Researcher: A lone histidine sits in this helical site on translation initiation factor IF-2 from Aurantimonadaceae. The binder is an antibody Fv, numbered sequentially along each chain.

Target: MAKGIDSAIDSVSERVEGICEFLHELDSGKPVDEQALKTAVHDCANVSQSMKSLKRVAERLESQRKPSK

Starting design: VH: QVQLQESGPGLVKPSETLSLTCTVSGYSISDRKSWGWIRQPPGKGLEWIGSIRRGTSPDYNPSLKTRVTISVDTSKNQFSLKLSSVTAADTAVYYCARIRYLLTFDPDLVNLIVGIWGQGTMVTVSS VL: QSALTQPPSASGSPGQSVTISCTGTSSDIGGGYDVSWYQQHPGKAPKLMIYEDSFRPSGVPDRFSGSKSGNTASLTVSGLQAEDEADYYCSSTDDSDNFVFGGGTKLTVL

Here is the predicted structure of the unmutated complex.
Amino acid sequence: MAKGIDSAIDSVSERVEGICEFLHELDSGKPVDEQALKTAVHDCANVSQSMKSLKRVAERLESQRKPSK
Amino acid sequence: QVQLQESGPGLVKPSETLSLTCTVSGYSISDRKSWGWIRQPPGKGLEWIGSIRRGTSPDYNPSLKTRVTISVDTSKNQFSLKLSSVTAADTAVYYCARIRYLLTFDPDLVNLIVGIWGQGTMVTVSS
Amino acid sequence: QSALTQPPSASGSPGQSVTISCTGTSSDIGGGYDVSWYQQHPGKAPKLMIYEDSFRPSGVPDRFSGSKSGNTASLTVSGLQAEDEADYYCSSTDDSDNFVFGGGTKLTVL
Repeated sequence: MAKGIDSAIDSVSERVEGICEFLHELDSGKPVDEQALKTAVHDCANVSQSMKSLKRVAERLESQRKPSK
Repeated sequence: QVQLQESGPGLVKPSETLSLTCTVSGYSISDRKSWGWIRQPPGKGLEWIGSIRRGTSPDYNPSLKTRVTISVDTSKNQFSLKLSSVTAADTAVYYCARIRYLLTFDPDLVNLIVGIWGQGTMVTVSS
Repeated sequence: QSALTQPPSASGSPGQSVTISCTGTSSDIGGGYDVSWYQQHPGKAPKLMIYEDSFRPSGVPDRFSGSKSGNTASLTVSGLQAEDEADYYCSSTDDSDNFVFGGGTKLTVL
């Protein structure tokens, strides 16, 4: 359980950093590197999936606590 | 730019402890990054020793687990390897590494990838 | 003893294509885990060429490509050049979260 949450956080962190590095390159005015663009698009899609996984794990952990009504 | 540099003795006597340090520049080791050690005996292939994620227990290769300790010193921006009770079989080039932990499309599957390799340091175990 | 099986050697002539295989089990590649490929020139540290089966990091030429089917991954080097002569290692993860490597393939450019 804790390993699954940490893995999702680590994966999101890794991919977001890559996306941000790519965006900084674009903002600096450098020509678009086609492979870097493909990687950023791929990372965005994987971040979305990883966030859904993280949400499912968080909901499971929350359901195991005493809920307040 | 991130750089990794191994340091430590190049010669270790049998039964003693091999001790190596990796100095990280260009990144703070206190971030949620993963770091690890991989070795390569002369003329042979690569073998993962273990990795450590900030804020978690390390993961070790089961074949070495009883002899391995990986730790982090955030004040020096370093992480280290200790391998106890060495024999000639532990003679190898030792690489420190930045390890990436990435989920696959299947949220139950984690992959490890070496993103950045250190330069490598040869450690010989000999009398 | 490597967890993933690679041929010990491969060769091709300049301009040709060479494919290196990497075969695992249902506990790693066959279980859906991703494959990475590393290139290592003599005396140098390995370099990541492919990760997540088929993705190239920036700076890796597009003549390197990767694919995976079942228990087997493949690295294809097209337009073979002299500097491609190196050792190539595949890697994956197993269902115990171990980082596993293939035994390596020495690619010779004839």

Modeller: Every structure and effect here is a computed prediction, untested by experiment.

Researcher: The first round combines heavy-chain L103I with light-chain F55E/R56N/S58Y. The leucine contacts target A8, S11 and R15, the phenylalanine H42, and the arginine Q35. Does predicted binding weaken or strengthen?

Modeller: It weakens, so the starting design remains the parent sequence. No reliable pose emerges to show which substitution is responsible.

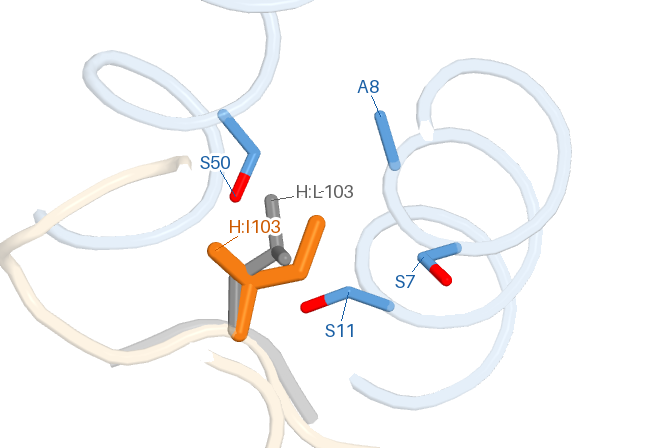
Heavy-chain L103I overlaid on the earlier pose near target A8, S11 and S50, with the old side chain gray, the new orange and the target blue. These views use one predicted model apiece and draw its polar contacts as dashes; the text counts only contacts that most of the models share.

Researcher: In heavy-chain R100Q/F105V with light-chain F55H, the old residues touch target E14, Q49 and H42 respectively. Does this variant hold on more tightly?

Modeller: Seemingly not; its predicted grip stays similar, and the parent stands. Glutamine replaces a salt bridge to target E14 with a hydrogen bond, valine only grazes Q49, and histidine adds a hydrogen bond to T39. These trades may cancel.

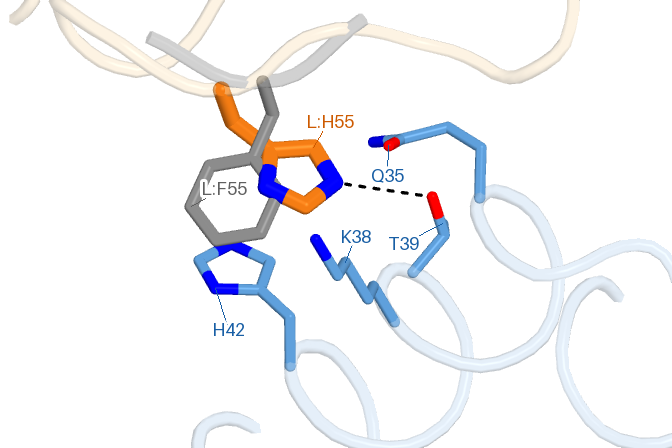
Light-chain F55H beside target T39 and H42.

Researcher: Heavy-chain L102V/F105I/P107K replaces residues resting on target E14 and R15, on Q49, and on S53. Does it undermine what the parent does well?

Modeller: No, it is predicted to keep pace, and is not adopted. The pose shifts: isoleucine reaches target N46 as well as Q49, perhaps offsetting the packing lost at the other two positions.

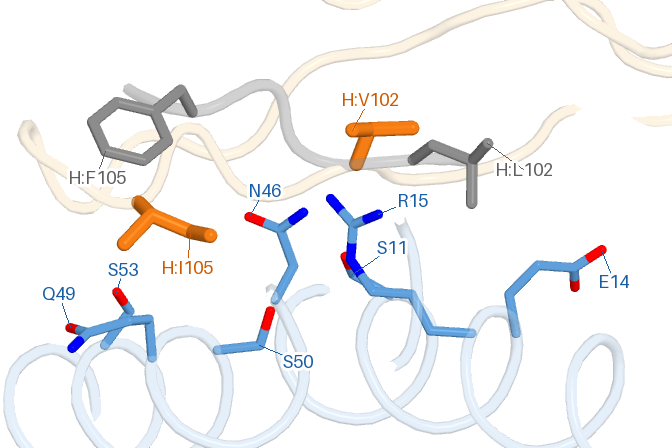
Heavy-chain L102V/F105I near target S11, R15, N46 and Q49.

Researcher: Next is heavy-chain R100Q/L103F/T104V. The arginine pairs with target E14, the leucine lies against A8 and S11, and the threonine has no stable partner. How does binding compare?

Modeller: It is predicted to bind better and becomes the parent sequence. Phenylalanine nestles among target A8, V12, S50 and L54, valine meets N46 and Q49, and glutamine only brushes E14. The larger ring plausibly spans neighbouring helices, although no substitution is isolated here.

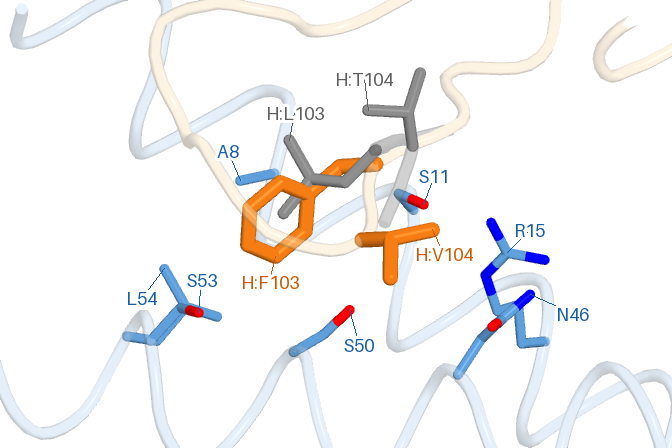
Heavy-chain L103F/T104V among target A8, S11, N46, S50 and L54.

Researcher: Would heavy-chain Y101P/D108E with light-chain E52D be a gain or a loss? The tyrosine contacts target S7 and S11, the aspartate grazes M1, and the glutamate engages R15 and H42.

Modeller: Neither, by prediction, so the parent stays. Proline rests on target D10 and S11, while the light-chain aspartate retains the R15 salt bridge and H42 hydrogen bond. A shorter acid apparently suffices.

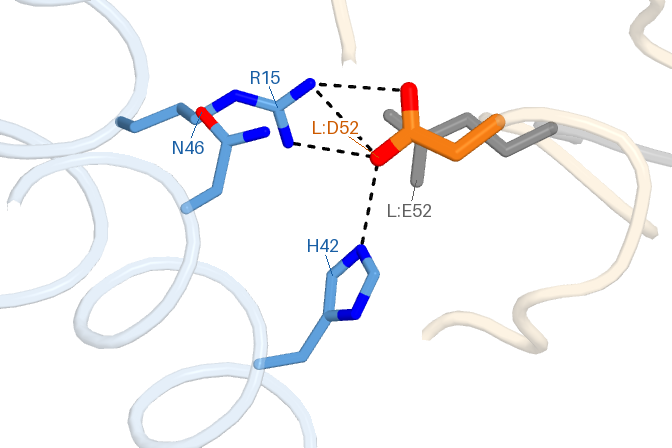
Light-chain E52D beside target R15, H42 and N46.

Researcher: In heavy-chain K33R/Y101S/N111T, the lysine pairs with target E14 and E17, the tyrosine contacts S7 and S11, and the asparagine has no lasting contact. Does predicted binding weaken or strengthen?

Modeller: It strengthens, and all three carry forward. Arginine keeps the salt bridge to target E17 and hydrogen-bonds to the E14 backbone. Serine makes backbone hydrogen bonds with target S11 and E14; its small size may let the loop settle closer.

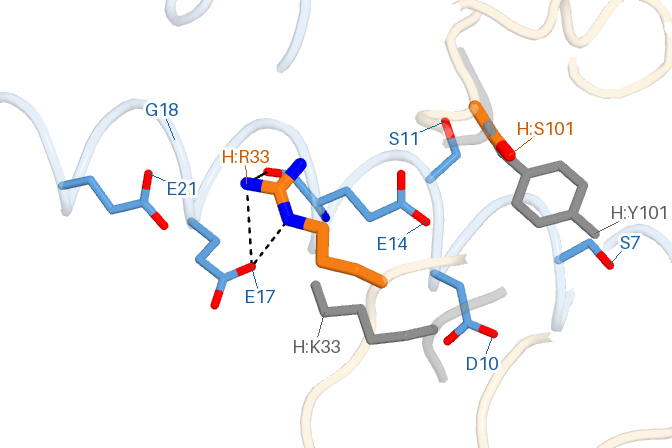
Heavy-chain K33R/Y101S near target S7, S11, E14 and E17.

Researcher: Heavy-chain T56V/I99L with light-chain Y51T/P57A changes residues that at most brush target E14, Q35, T39 and D43. Does it hold on more tightly?

Modeller: Seemingly yes, in the prediction, making it the parent sequence. The new side chains scarcely reach the target, so their contacts don't explain it. The effect may be indirect: heavy-chain D59 regains a salt bridge to target K3, and heavy-chain V110 now meets target A8.

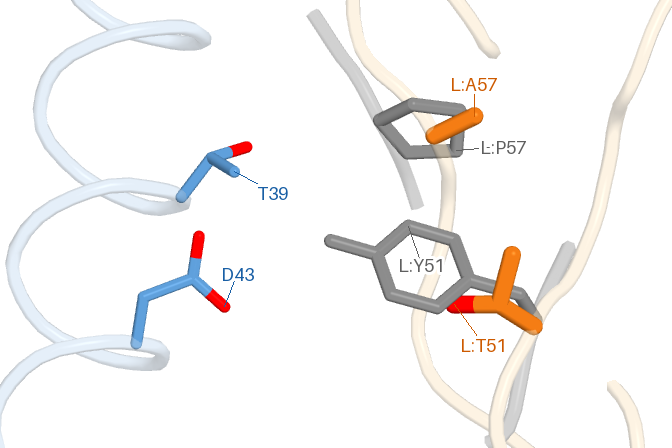
Light-chain Y51T/P57A near target T39 and D43.

Researcher: Does heavy-chain D59Y/L99R/P107Y undermine the parent? The aspartate pairs with target K3, the leucine grazes E14, and the proline lies against L54 and V57.

Modeller: Yes, predicted binding falls sharply, and the variant is dropped. None of the replacements holds a steady contact, and heavy-chain F103 loses its packing against target S11 and V12. Disturbed CDR-H3 seating seems likelier than the missing salt bridge, which an earlier improved design also lacks.

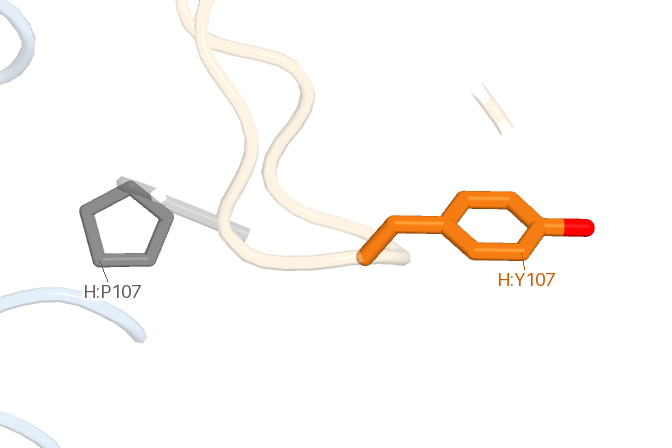
Heavy-chain P107Y, with the old binder overlaid on the new pose and no target residue close enough to draw.

Researcher: Take heavy-chain R32N/V110I with light-chain T51Y. The arginine pairs with target D10, the valine touches S7 and A8, and the threonine has no stable contact. How does binding compare?

Modeller: It is predicted to bind comparably, leaving the parent in place. Asparagine hydrogen-bonds to target D10, isoleucine keeps only S7, and tyrosine reaches T39, H42 and D43. The added contacts may balance those lost.

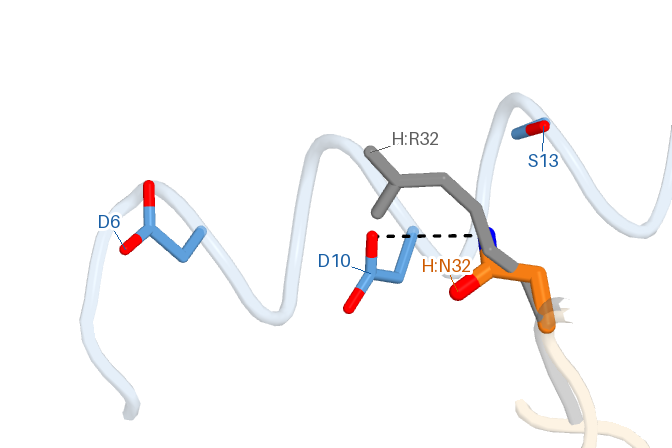
Heavy-chain R32N near target D6, D10 and S13.

Researcher: Would heavy-chain R32E/F103A/D108L with light-chain D97F be a gain or a loss? The arginine pairs with target D10, the phenylalanine spans the patch around V12 and L54, and the aspartates skim M1 and K3.

Modeller: A large predicted loss, with no dependable pose, so it is discarded. Alanine probably leaves that patch uncovered, and glutamate may repel target D10.

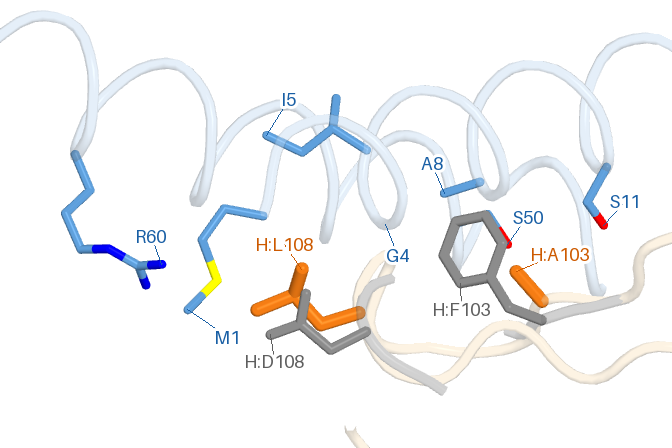
Heavy-chain F103A/D108L with target M1, A8, S11, S50 and R60.

Researcher: Consider heavy-chain R32Y/D108I with light-chain E52Y/D97L. The same arginine and aspartates change, along with the glutamate that engages target R15, H42 and N46. Does predicted binding weaken or strengthen?

Modeller: It weakens greatly, and the parent stays. No convincing pose forms. Losing the charge opposite target R15 is a plausible cause, but four charged residues disappear together.

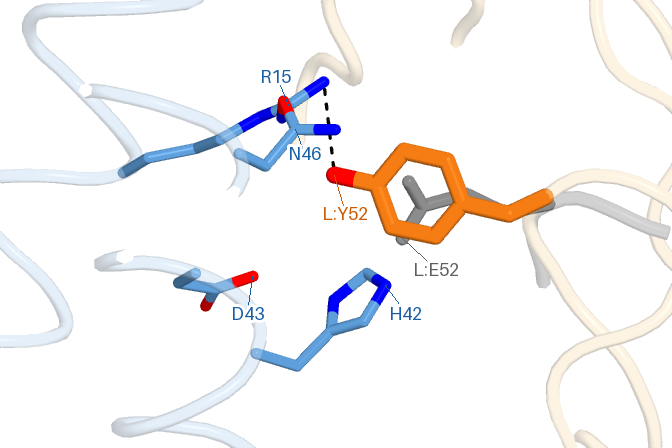
Light-chain E52Y with target R15, H42, D43 and N46.

Researcher: Heavy-chain F103G with light-chain E52D/S58G/D97E changes the ring against target V12 and L54, the acid opposite R15, and two peripheral residues. Does it hold on more tightly?

Modeller: Seemingly not; its predicted grip loosens drastically, its placement is uncertain, and it is set aside. Since light-chain E52D is tolerated in an earlier round, suspicion falls mainly on exchanging the ring for flexible glycine.

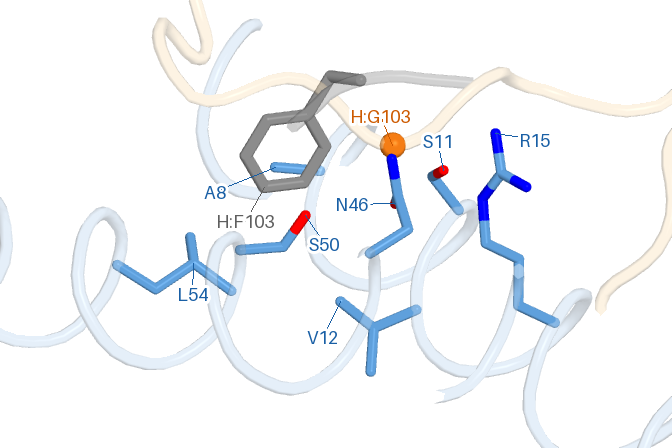
Heavy-chain F103G with target A8, V12, S50 and L54.

Researcher: Does heavy-chain R32N/F105D with light-chain F99I undermine the parent? The heavy-chain residues contact target D10, and Q49 and S53, respectively; the light-chain one has no steady partner.

Modeller: No, it is predicted to keep pace, though the parent is retained. Aspartate hydrogen-bonds to target Q49 and preserves the backbone bond to S53, while asparagine merely grazes E14. Neither this heavy-chain ring nor the arginine appears essential.

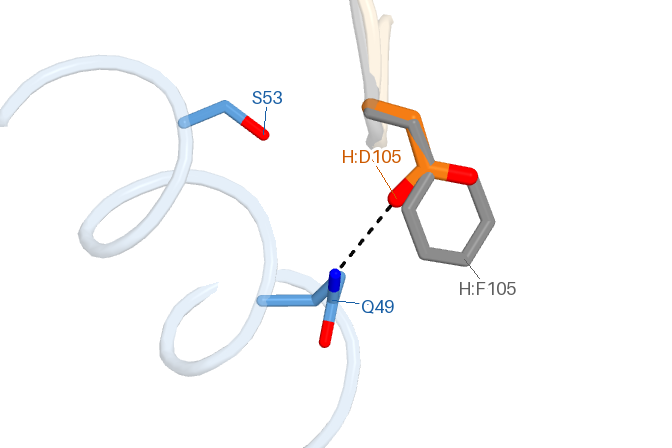
Heavy-chain F105D beside target Q49 and S53.

Researcher: In heavy-chain F103L/V104G/V110I, the phenylalanine covers target A8, S11, V12, S50 and L54, one valine touches N46 and Q49, and the other S7 and A8. How does binding compare?

Modeller: It is predicted to bind far worse and is dropped. Leucine misses target V12 and L54, glycine keeps only a backbone bond to S53, and isoleucine touches K3 and S7. That isoleucine is tolerated earlier, so reduced packing at the other two positions is the likelier cause.

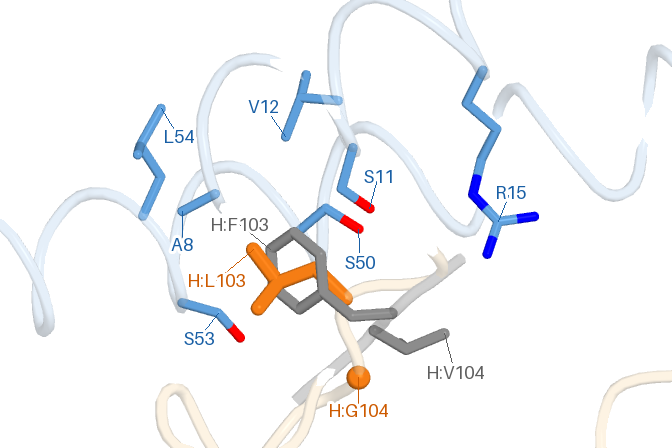
Heavy-chain F103L/V104G among target A8, V12, S53 and L54.

Researcher: Would heavy-chain R33K/F103L/V110W with light-chain E52Y be a gain or a loss? The old residues meet target E14 and E17, the V12 patch, S7 and A8, and R15, H42 and N46, respectively.

Modeller: A large predicted loss, and nothing carries forward. Without a trustworthy pose the cause is uncertain: leucine may underfill the patch, tryptophan may crowd the helix, and tyrosine cannot form the salt bridge.

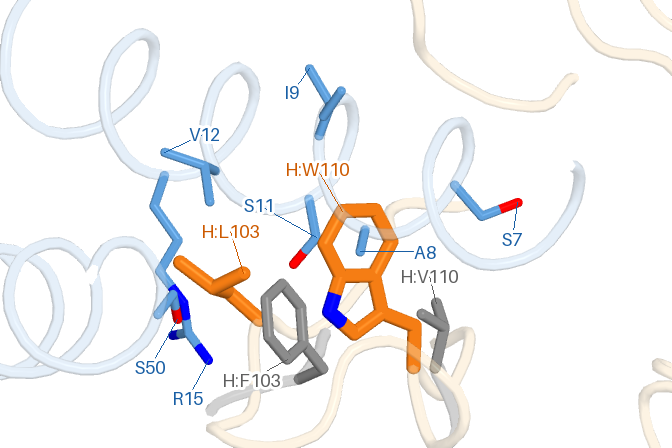
Heavy-chain F103L/V110W overlaid on the earlier pose near target S7, A8, V12 and S50.

Researcher: Which design is best overall?

Modeller: The one carrying heavy-chain K33R/T56V/I99L/R100Q/Y101S/L103F/T104V/N111T and light-chain Y51T/P57A. It is predicted to bind far better than the start, with moderate confidence in its interface.

Final design: VH: QVQLQESGPGLVKPSETLSLTCTVSGYSISDRRSWGWIRQPPGKGLEWIGSIRRGVSPDYNPSLKTRVTISVDTSKNQFSLKLSSVTAADTAVYYCARLQSLFVFDPDLVTLIVGIWGQGTMVTVSS VL: QSALTQPPSASGSPGQSVTISCTGTSSDIGGGYDVSWYQQHPGKAPKLMITEDSFRASGVPDRFSGSKSGNTASLTVSGLQAEDEADYYCSSTDDSDNFVFGGGTKLTVL

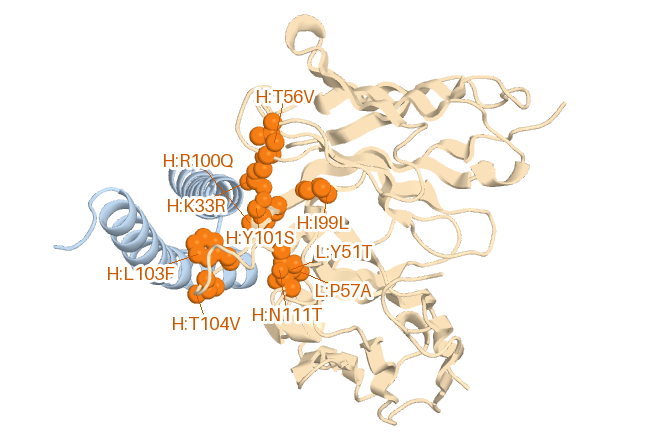
The final complex, with the target pale blue, the binder pale orange and side chains that differ from the start as orange spheres.

Researcher: What does this target want from a binder?

Modeller: The predictions favor a hydrophobic CDR-H3 centre: heavy-chain F103 against target A8, V12 and L54, heavy-chain V104 against target N46 and Q49, and heavy-chain P107 against target L54 and V57. Small heavy-chain S101 adds backbone hydrogen bonds. Around that centre they favor complementary charges, with heavy-chain R33 facing target E17, heavy-chain R53 facing target D6 and D10, and an acid at light-chain 52 facing target R15 and H42. Heavy-chain 105 accepts varied side chains, and heavy-chain 32 accepts asparagine.

Because substitutions come in groups, individual roles remain inferences. Still, the predictions argue against shrinking heavy-chain 103 or 104, placing bulky aromatics at heavy-chain 107 or 110, or exchanging the acid at light-chain 52 for tyrosine.